# Binding a flavin-enzyme relative: a helix and a strand at work

## The target and its site

The target is a pyridoxamine 5'-phosphate oxidase family protein from Nocardioides, possibly one domain of a longer chain. Proteins of this family commonly bind flavin cofactors. Every structure and every verdict below is a computed prediction, not a laboratory measurement.

Target sequence: MAVPYELTYSECQALLRSGVFGRIGLSTPHGPAVVPVNYAVSDSAILIRTATNGLLATHGRGVRVAFEIDHVDYTFHRGWSVMARGTTTIADDPDEVARLPWGWEPKPWAGGDRPLLVTLPLTELTGRRLGAGWNPMSELPGRRAWSQPLP

Starting binder, 84 residues: MKYEFELTDPKTGKKVIVEVSDVPEGDKQQLDNLLYAAIFFLVKEGELVNPEAKYLIDKLGGNSNKEIIEKLKKILKVKIKRID

Predicted structure:
């Protein structure tokens, strides 16, 4: 039975919400750049903390970007990718940025002060399955250990 | 951190064990989102055939919701434990 290569919006959202690390692609005066970032997902947006003088702060204000996550199994040569597209906003209002609900706070792995909050709406999600024999459970950031039939 | 989800369909007695790794310390929301994703795909693949769970998954799609996650935990007798 063939499984569609294209992921549905619902599948993309479930996978997106299950991760904490991705890449944001943006145009700069020196050509396209890809910035690895930690992220969180609110009910309506991808949230990223960033520094005031980095590529994202400099070139990512009010611009159309792409955000991408993926997972691959190097042994079985399969996995999935999800991409969000949209226009970013960047907030630096201390009251607004400090009031994120618990669990919506991105937690950057890199050190340093990151006072800016980048928001990317969840309006355009696309994704695809990679490779043959695709099974979403085997491609989560863990693996299903076993499934027991009735005892 | 590594966690194990044990899901049991009370109507059939079927148990499914899912291990997840690389869960950030103290991130209970992300752990719940991983649980939801696991249930979502297990239902879509037919590994869990539970009408109440399917109804909630079909209604919510991929957009996890704390209230619905808690309902799914009850419906599927979810046990969560850290294993590292």
């Amino acid at each position: 039975m063939a499984v569609p290569y294209e992921l549905t919006y619902s599948e993309c959202q479930a996978l997106l919400r299950s991760g904490v690390f991705g890449r944001i692609g943006l145009s700069t005066p020196h050509g396209p750049a890809v910035v690895p970032v930690n992220y969180a997902v609110s009910d309506s947006a991808i949230l990223i903390r960033t520094a005031t003088n980095g590529l994202l702060a400099t070139h990512g204000r009010g611009v159309r970007v792409a955000f991408e996550i993926d997972h691959v199994d190097y042994t079985f040569h399969r996995g999935w990718s999800v991409m969000a597209r949209g226009t970013t906003t960047i907030a630096d209002d201390p009251d607004e940025v400090a009031r994120l609900p618990w669990g919506w706070e991105p937690k950057p792995w890199a050190g340093g002060d990151r006072p800016l909050l980048v928001t990317l709406p969840l309006t355009e999600l696309t994704g695809r399955r990679l490779g043959a024999g695709w099974n979403p459970m085997s491609e989560l950031p863990g693996r299903r250990a076993w499934s027991q039939p009735l005892p | 951190m590594k966690y194990e989800f044990e899901l049991t369909d009370p109507k059939t007695g079927k148990k499914v064990i899912v291990e997840v790794s690389d869960v950030p310390e103290g991130d209970k929301q992300q752990l719940d989102n991983l649980l939801y994703a696991a249930i979502f795909f297990l239902v879509k693949e037919g590994e869990l055939v539970n009408p109440e769970a399917k109804y909630l998954i079909d209604k919510l799609g991929g957009n996890s919701n704390k209230e619905i996650i808690e309902k799914l935990k009850k419906i599927l007798k979810v046990k969560i434990k850290r294993i590292d």

The site joins a target helix (Ser10, Glu11, Ala14, Leu15, with Arg17 and Ser18 at its end), a short helical stretch at Pro136 and Met137, and a strand around Ala145 and Trp146. The binder lays its long helix 1 across the helical parts and runs its strand 2 beside the target strand.

Each mutant is built from the incumbent, the best design so far, and replaces it only if it is predicted to bind better.

## Helix 1 over the target helix

What happens when glutamine 30 to aspartate, phenylalanine 40 to isoleucine and glutamate 45 to glutamine, all on helix 1, join serine 64 to leucine in a loop?

Result: computed binding goes down sharply, and the incumbent stays. In it, the Gln30 side chain hydrogen-bonds to the backbone of the target's Ser18 and rests on Val20, Phe40 covers Ser10, Glu11 and Ala14, and Glu45 sits against Pro136. The mutant isn't placed reliably, so its own contacts are unknown. Isoleucine's loss of the aromatic ring may contribute, but four mutations share the blame.

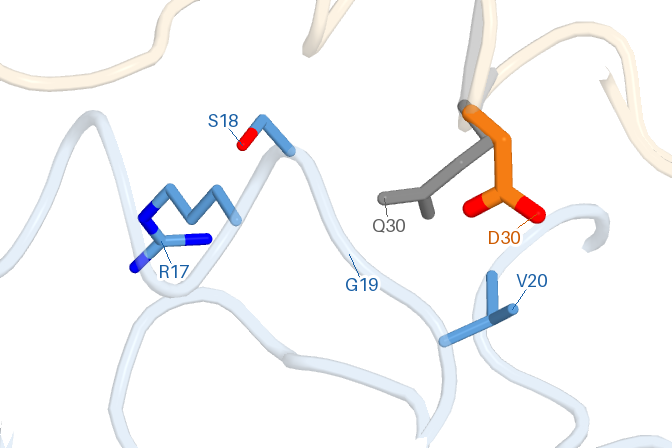
Glutamine 30 to aspartate near the target's Arg17, Ser18, Gly19 and Val20 (blue), with the old side chain gray and the new one orange, laid onto the earlier design's pose. The close-ups each come from a single predicted structure, whose polar contacts are dashed; a bond that most other predictions lack is treated as absent in the text.

How does the incumbent respond to glutamate 19 to lysine on strand 2, alanine 38 to lysine and phenylalanine 40 to methionine on helix 1, and glycine 62 to glutamine in a loop?

Result: predicted affinity decreases, so nothing is carried forward. Glu19 pairs backbone to backbone with the target's Arg143, while Ala38 and Gly62 make only light contact. No dependable model shows the replacements. Charge is one plausible cause, since Lys19 brings a second positive group towards Arg143.

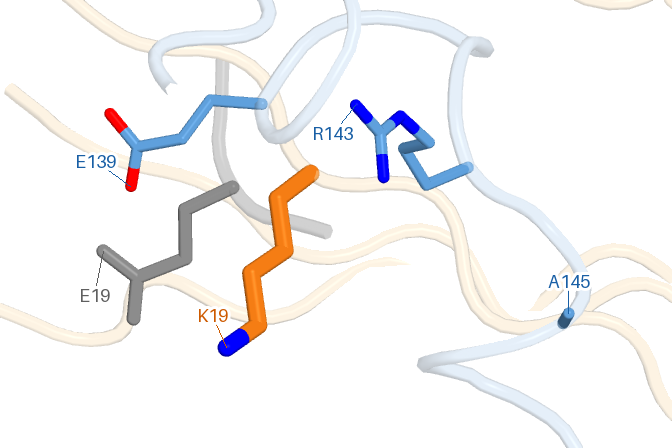
Glutamate 19 to lysine, with the target's Glu139, Arg143 and Ala145.

On helix 1, what do alanine 38 to glycine and phenylalanine 40 to tryptophan do together?

Result: computed binding goes down, and the incumbent holds. Here the new pose can be read, and it has shifted. Trp40 touches the target's Gln13, Ala14 and Arg17 rather than Ser10, Glu11 and Ala14. Binder Lys15 loses its backbone pairing with Gln148, and Gln30 leaves Val20, although Val16 gains Trp146. Tryptophan is larger than phenylalanine and perhaps fits this surface less well.

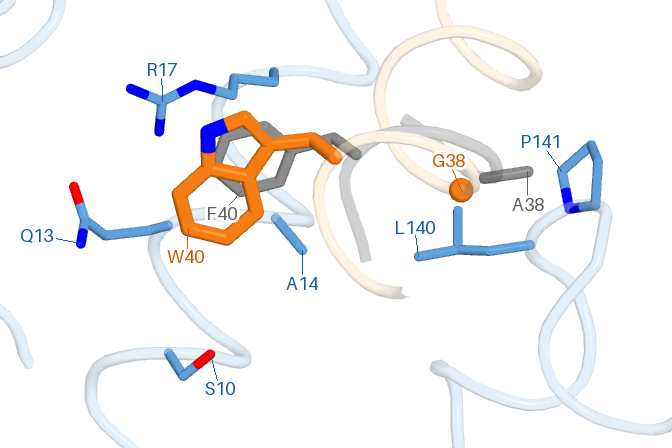
Phenylalanine 40 to tryptophan and alanine 38 to glycine, with the target's Ser10, Gln13, Ala14, Arg17, Leu140 and Pro141; the old binder is laid onto the new pose.

## The helix face and strand 2

Can the incumbent take valine 16 to tryptophan on strand 2, aspartate 27 to asparagine in a loop, and alanine 37 to glutamate with alanine 38 to glycine on helix 1?

Result: predicted affinity decreases by a wide margin; the incumbent is unchanged. Ala37 lies against the target's Ala14, whereas the other three positions have only marginal contact. The mutant's interface can't be modelled with confidence. Glutamate puts a larger, charged group where a small one sat, which may be part of the problem.

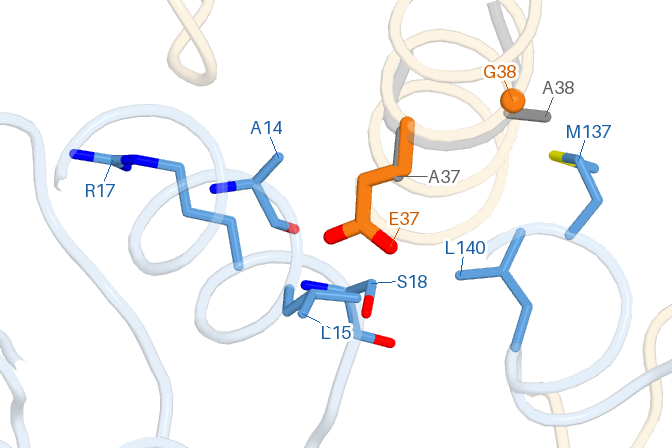
Alanine 37 to glutamate and alanine 38 to glycine, with the target's Ala14, Leu15, Arg17, Ser18, Met137 and Leu140, laid onto the earlier design's pose.

What if only two helix 1 residues change, glutamine 30 to aspartate and glutamate 45 to asparagine?

Result: computed binding drops heavily, and both mutations are discarded. At stake are Gln30's side-chain hydrogen bond to the Ser18 backbone and Glu45's contact with Pro136. The new arrangement is uncertain. Aspartate is shorter than glutamine and negatively charged, so it may not replace that bond.

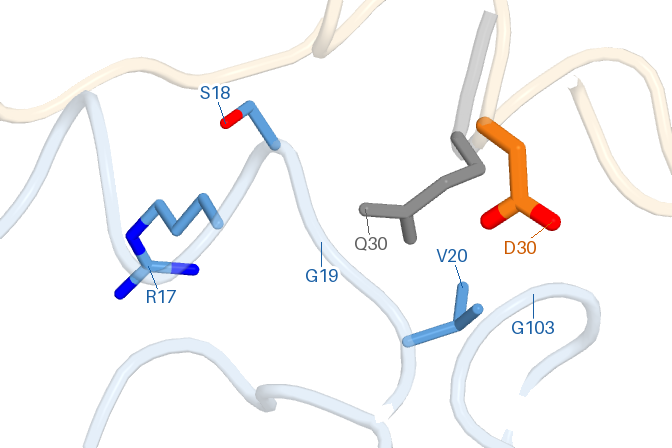
Glutamine 30 to aspartate, with the target's Arg17, Ser18, Gly19, Val20 and Gly103, laid onto the earlier design's pose.

What is the effect of aspartate 22 to tyrosine in a loop with phenylalanine 41 to histidine on helix 1?

Result: predicted affinity decreases, and the incumbent remains. Asp22 has no lasting contact with the target, but Phe41 sits against Glu11, Leu15 and Pro136. Where His41 ends up is unclear. Histidine is more polar than phenylalanine, a possible drawback beside Leu15 and Pro136.

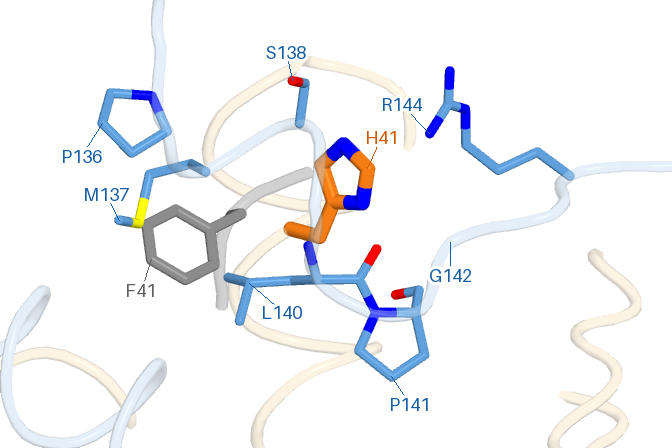
Phenylalanine 41 to histidine, with the target's Pro136, Met137, Ser138, Leu140, Pro141, Gly142 and Arg144.

Two acids now enter helix 1: glutamine 30 to aspartate and leucine 34 to aspartate. Which way does binding move?

Result: far down, by computation, so the incumbent keeps both original residues. Leu34 lies on the target's Ser18 and Pro141, next to Gln30's hydrogen bond to Ser18. The prediction doesn't settle how the mutant sits. Charged groups probably replace Leu34's nonpolar contact poorly, though the two changes can't be separated.

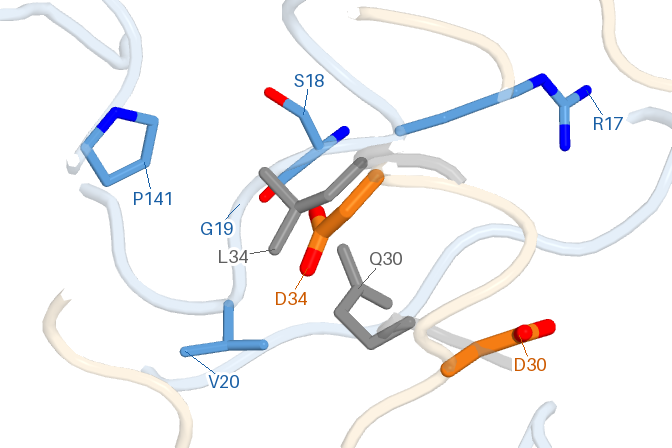
Glutamine 30 to aspartate and leucine 34 to aspartate, with the target's Arg17, Ser18, Gly19, Val20 and Pro141, laid onto the earlier design's pose.

How much does one hydroxyl matter? The mutant has phenylalanine 41 to tyrosine on helix 1, plus glutamate 4 to lysine on strand 1.

Result: computed binding goes down, and neither mutation is kept. Glu4 has no lasting target contact, which draws attention to Phe41 without proving its role. Tyrosine keeps the ring but adds a polar group, perhaps unwelcome near Leu15 and Pro136. Its actual contacts remain unresolved.

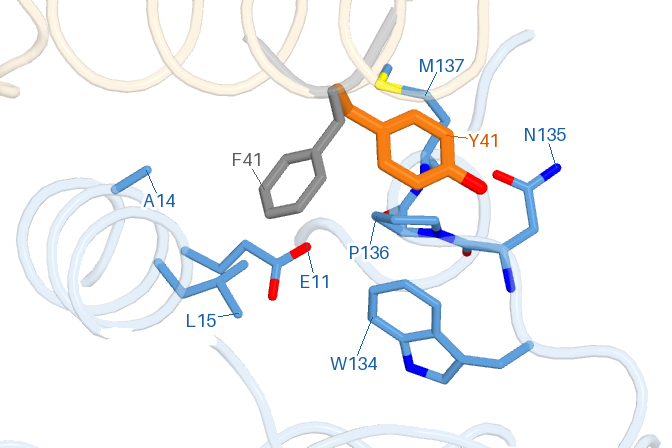
Phenylalanine 41 to tyrosine, with the target's Glu11, Ala14, Leu15, Trp134, Asn135, Pro136 and Met137, laid onto the earlier design's pose.

What follows from isoleucine 17 to threonine on strand 2 and lysine 79 to leucine on strand 3?

Result: predicted affinity decreases greatly, leaving the incumbent in place. Ile17 pairs through its backbone with the target's Ala145 and Trp146, and Lys79 has no lasting contact. Threonine also has a backbone to offer, so the known contacts don't explain the size of the fall.

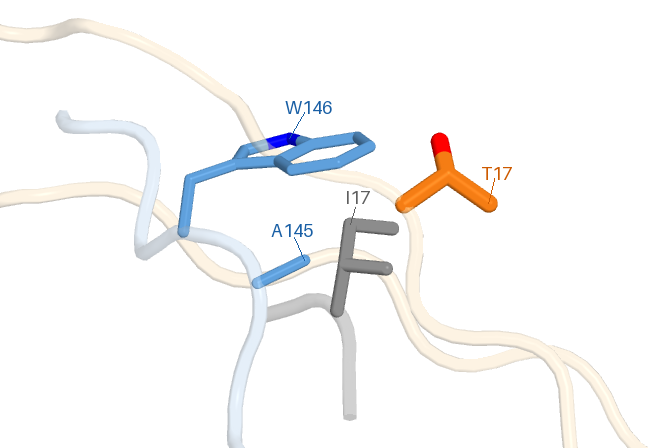
Isoleucine 17 to threonine, with the target's Ala145 and Trp146, laid onto the earlier design's pose.

## Around Ala14 and Ser18

Does helix 1 have room for two aromatic rings, through alanine 37 to phenylalanine and leucine 42 to tyrosine?

Result: computed binding goes down by a large amount, and the incumbent stands. Ala37 rests on the target's Ala14, and Leu42 on Met137. The mutant has no trustworthy pose. Both new side chains are bulkier, so crowding is a reasonable suspicion, with no way to tell which matters more.

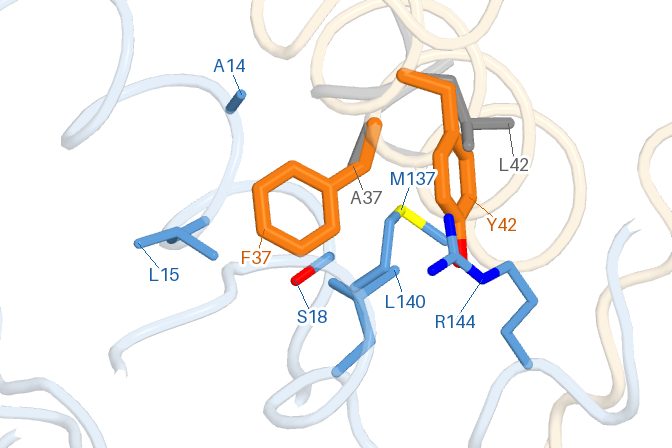
Alanine 37 to phenylalanine and leucine 42 to tyrosine, with the target's Ala14, Leu15, Ser18, Met137, Leu140 and Arg144, laid onto the earlier design's pose.

What do alanine 37 to threonine on helix 1 and serine 64 to alanine in a loop achieve?

Result: predicted affinity increases, and both mutations enter the incumbent. The Thr37 side chain hydrogen-bonds to the Ala14 backbone while touching Ala14 and Ser18. Ala64, through its backbone, hydrogen-bonds to the target's Arg17, and binder Asp32 now meets Trp102. Threonine probably suits the spot by adding a hydroxyl while staying fairly small, but the pair was tested together.

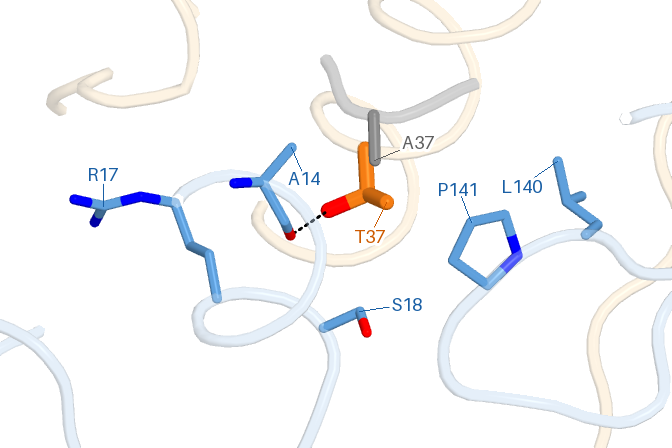
Alanine 37 to threonine, with the target's Ala14, Arg17, Ser18, Leu140 and Pro141.

Next, lysine 14 to leucine on strand 2, leucine 34 to glutamate and phenylalanine 41 to methionine on helix 1, and lysine 66 to methionine on helix 3. How does this mutant fare?

Result: much worse in computed binding; the incumbent is retained. Leu34 touches the target's Ser18, Phe41 covers Glu11, Ala14, Leu15 and Pro136, and Lys66 lies against Trp102. What replaces these contacts is unknown. Methionine removes an aromatic ring, one possible cost among four mutations.

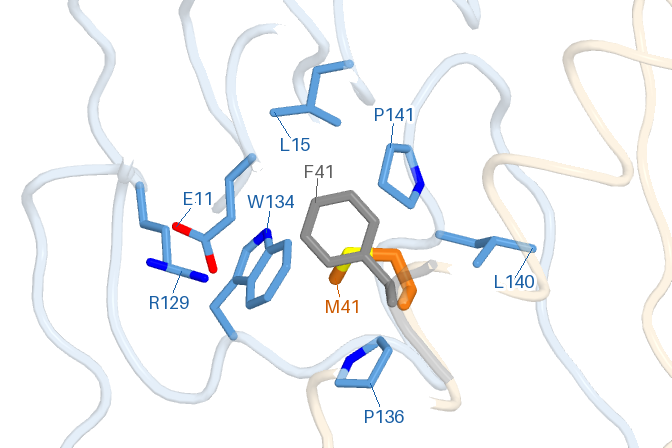
Phenylalanine 41 to methionine, with the target's Glu11, Leu15, Arg129, Trp134, Pro136, Leu140 and Pro141, laid onto the earlier design's pose.

Does glutamine 30 to aspartate behave differently beside lysine 44 to asparagine, also on helix 1?

Result: predicted affinity decreases, and the incumbent is kept. This time the contacts are visible. Asp30 loses the hydrogen bond to the Ser18 backbone and only grazes Val20, while Asn44 gives up a slight contact with Glu11. Gln29 also loses its bond to the Gly103 backbone, though it gains Trp104. The shorter Asp30 side chain probably reaches less well.

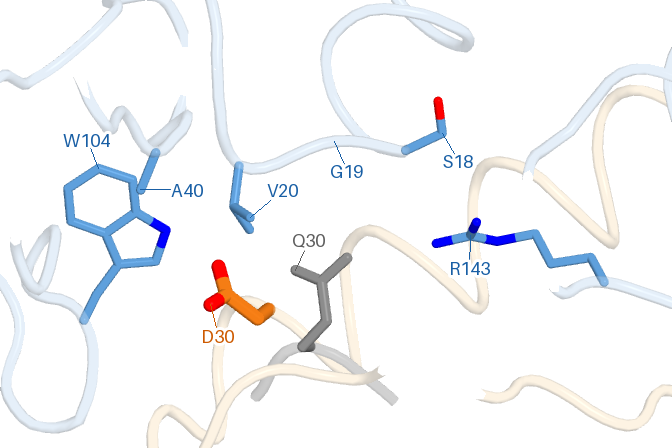
Glutamine 30 to aspartate, with the target's Ser18, Gly19, Val20, Ala40, Trp104 and Arg143.

## Arg144, the target strand and the Lys107 loop

What comes of aspartate 27 to glycine in a loop, leucine 34 to glutamine on helix 1, leucine 60 to arginine on helix 2 and isoleucine 68 to leucine on helix 3?

Result: computed binding goes up, and all four mutations are carried forward. Gln34 trades contact with Ser18 for a hydrogen bond to the target's Arg144, which its polar side chain plausibly makes possible. Gly27 gives up a salt bridge with Lys107, while positions 60 and 68 have no lasting target contact. The pose also shifts: Asn33 bonds to the Val41 backbone, and Ala38 reaches Met137. No single mutation can claim the gain.

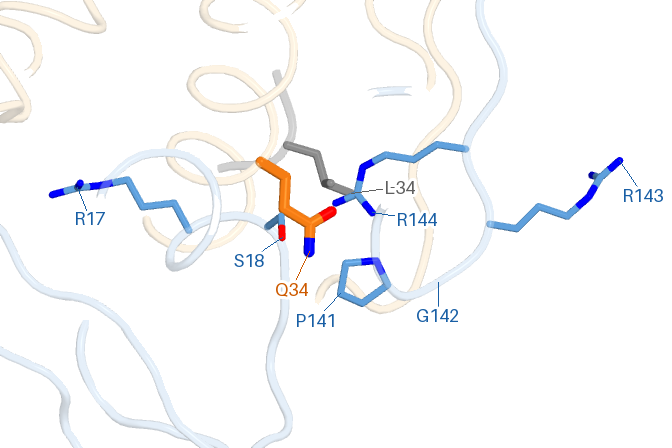
Leucine 34 to glutamine, with the target's Arg17, Ser18, Pro141, Gly142, Arg143 and Arg144.

What happens along the target strand with isoleucine 17 to threonine on strand 2 and glutamate 47 to tryptophan in a loop?

Result: predicted affinity decreases severely, so the incumbent is untouched. Residue 17 moves its backbone pairing from Ser147 to Trp146. Trp47 touches Ala145 and Trp146, but the backbone hydrogen bond from position 47 to Gln148 is gone, as is Ala38's contact with Met137. So much contact survives that these losses don't fully explain the fall.

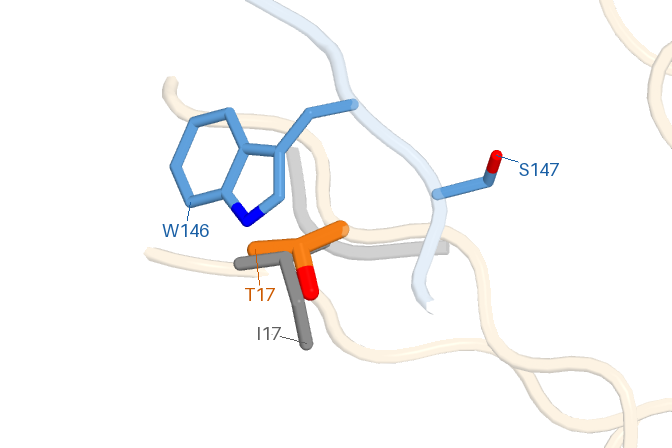
Isoleucine 17 to threonine, with the target's Trp146 and Ser147.

And glutamine 34 to tyrosine, phenylalanine 40 to tyrosine and glutamate 45 to lysine on helix 1, with glycine 62 to histidine in a loop?

Result: computed binding goes far down, and the incumbent survives. It has Gln34 bonded to Arg144, Glu45 in a salt bridge with Arg129, and the Gly62 backbone bonded to Gln13. The mutant's pose is too doubtful to interpret. Lys45 would set positive charge against Arg129, a likely but unproven contributor.

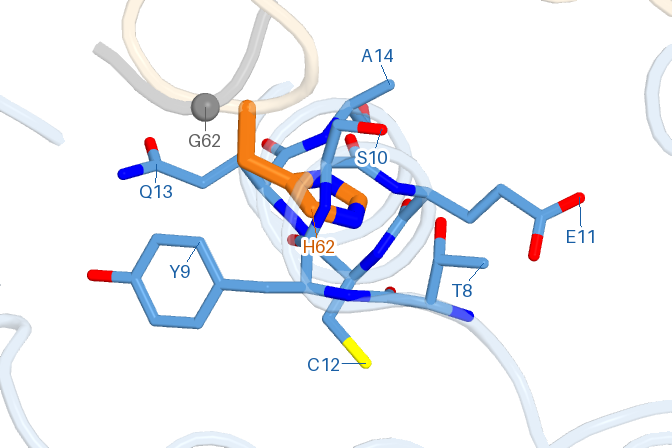
Glycine 62 to histidine, with the target's Thr8, Tyr9, Ser10, Glu11, Cys12, Gln13 and Ala14, laid onto the earlier design's pose.

How do proline 24 to glutamate and glutamate 25 to lysine, neighbours in a loop, change the outcome?

Result: predicted affinity decreases, and the incumbent stays. Glu24 gains a hydrogen bond and close contact with the target's Trp109, but position 25 loses its backbone hydrogen bond to Lys107. Asn33 also loses its bonds to Arg17 and the Val41 backbone. Repulsion between Lys25 and Lys107 may play a part.

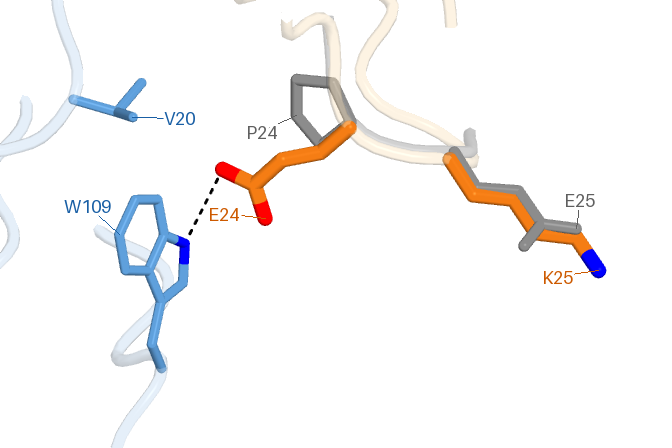
Proline 24 to glutamate and glutamate 25 to lysine, with the target's Val20 and Trp109; the old binder is laid onto the new pose.

## The far end of helix 1

What do leucine 42 to tyrosine and lysine 44 to glutamate do?

Result: computed binding goes down, and neither is adopted. Tyr42 keeps the target's Met137 but loses Trp146. Glu44 loses the salt bridge that Lys44 makes with Glu11, as expected when two negative charges face each other. Ala38's contact with Met137 disappears too.

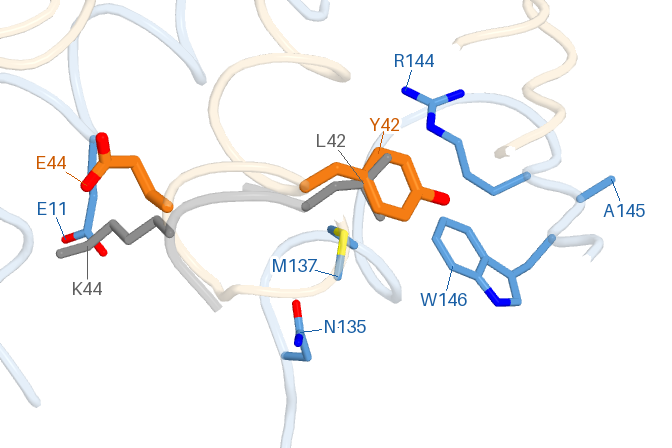
Leucine 42 to tyrosine and lysine 44 to glutamate, with the target's Glu11, Asn135, Met137, Arg144, Ala145 and Trp146.

## The best design

The overall best is the incumbent carrying Thr37, Ala64, Gly27, Gln34, Arg60 and Leu68. Its computed binding is far above that of the starting design.

Final binder sequence: MKYEFELTDPKTGKKVIVEVSDVPEGGKQQLDNQLYTAIFFLVKEGELVNPEAKYLIDKRGGNANKELIEKLKKILKVKIKRID

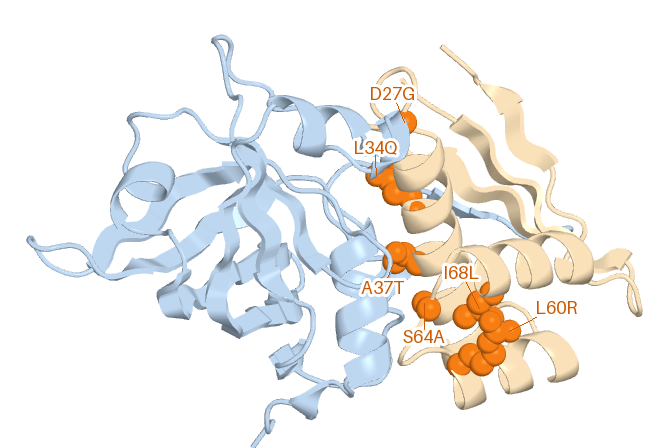
The whole final complex, with the target pale blue, the binder pale orange, and the side chains that differ from the start shown as orange spheres.

## What this target wants from a binder

The predictions favor a helix 1 with a specific side chain at each contact. Phenylalanine is preferred at 40 and 41, against the target helix and Pro136: every substitute tried lowers computed binding, though always alongside another mutation. The case is somewhat stronger at 41, where histidine and tyrosine were each paired with a change at a position lacking lasting target contact.

Position 37, over Ala14 and Ser18, favors a small side chain with a hydroxyl; glutamate and phenylalanine appear in poor mutants. Position 30 favors glutamine, whose side chain bonds to the target backbone near Ser18 and Gly19. Aspartate there does worse in four different combinations, never alone. At 34, neutral glutamine near Arg144 belongs to the best design, while aspartate, glutamate and tyrosine accompany losses.

Further along, leucine at 42 suits Met137 and Trp146. Charge should match its partner: lysine at 44 faces Glu11, and glutamate at 45 faces Arg129. On strand 2, keep isoleucine at 17 and the backbone pairing with the target strand; both threonine mutants fall far, for reasons the contacts leave open.

What to avoid, then, is acid at 30 or 34, bulk or charge at 37, and positive charge beside Arg143, Arg129 or Lys107. Because the mutations came in groups, these are leanings to test one at a time, not settled rules.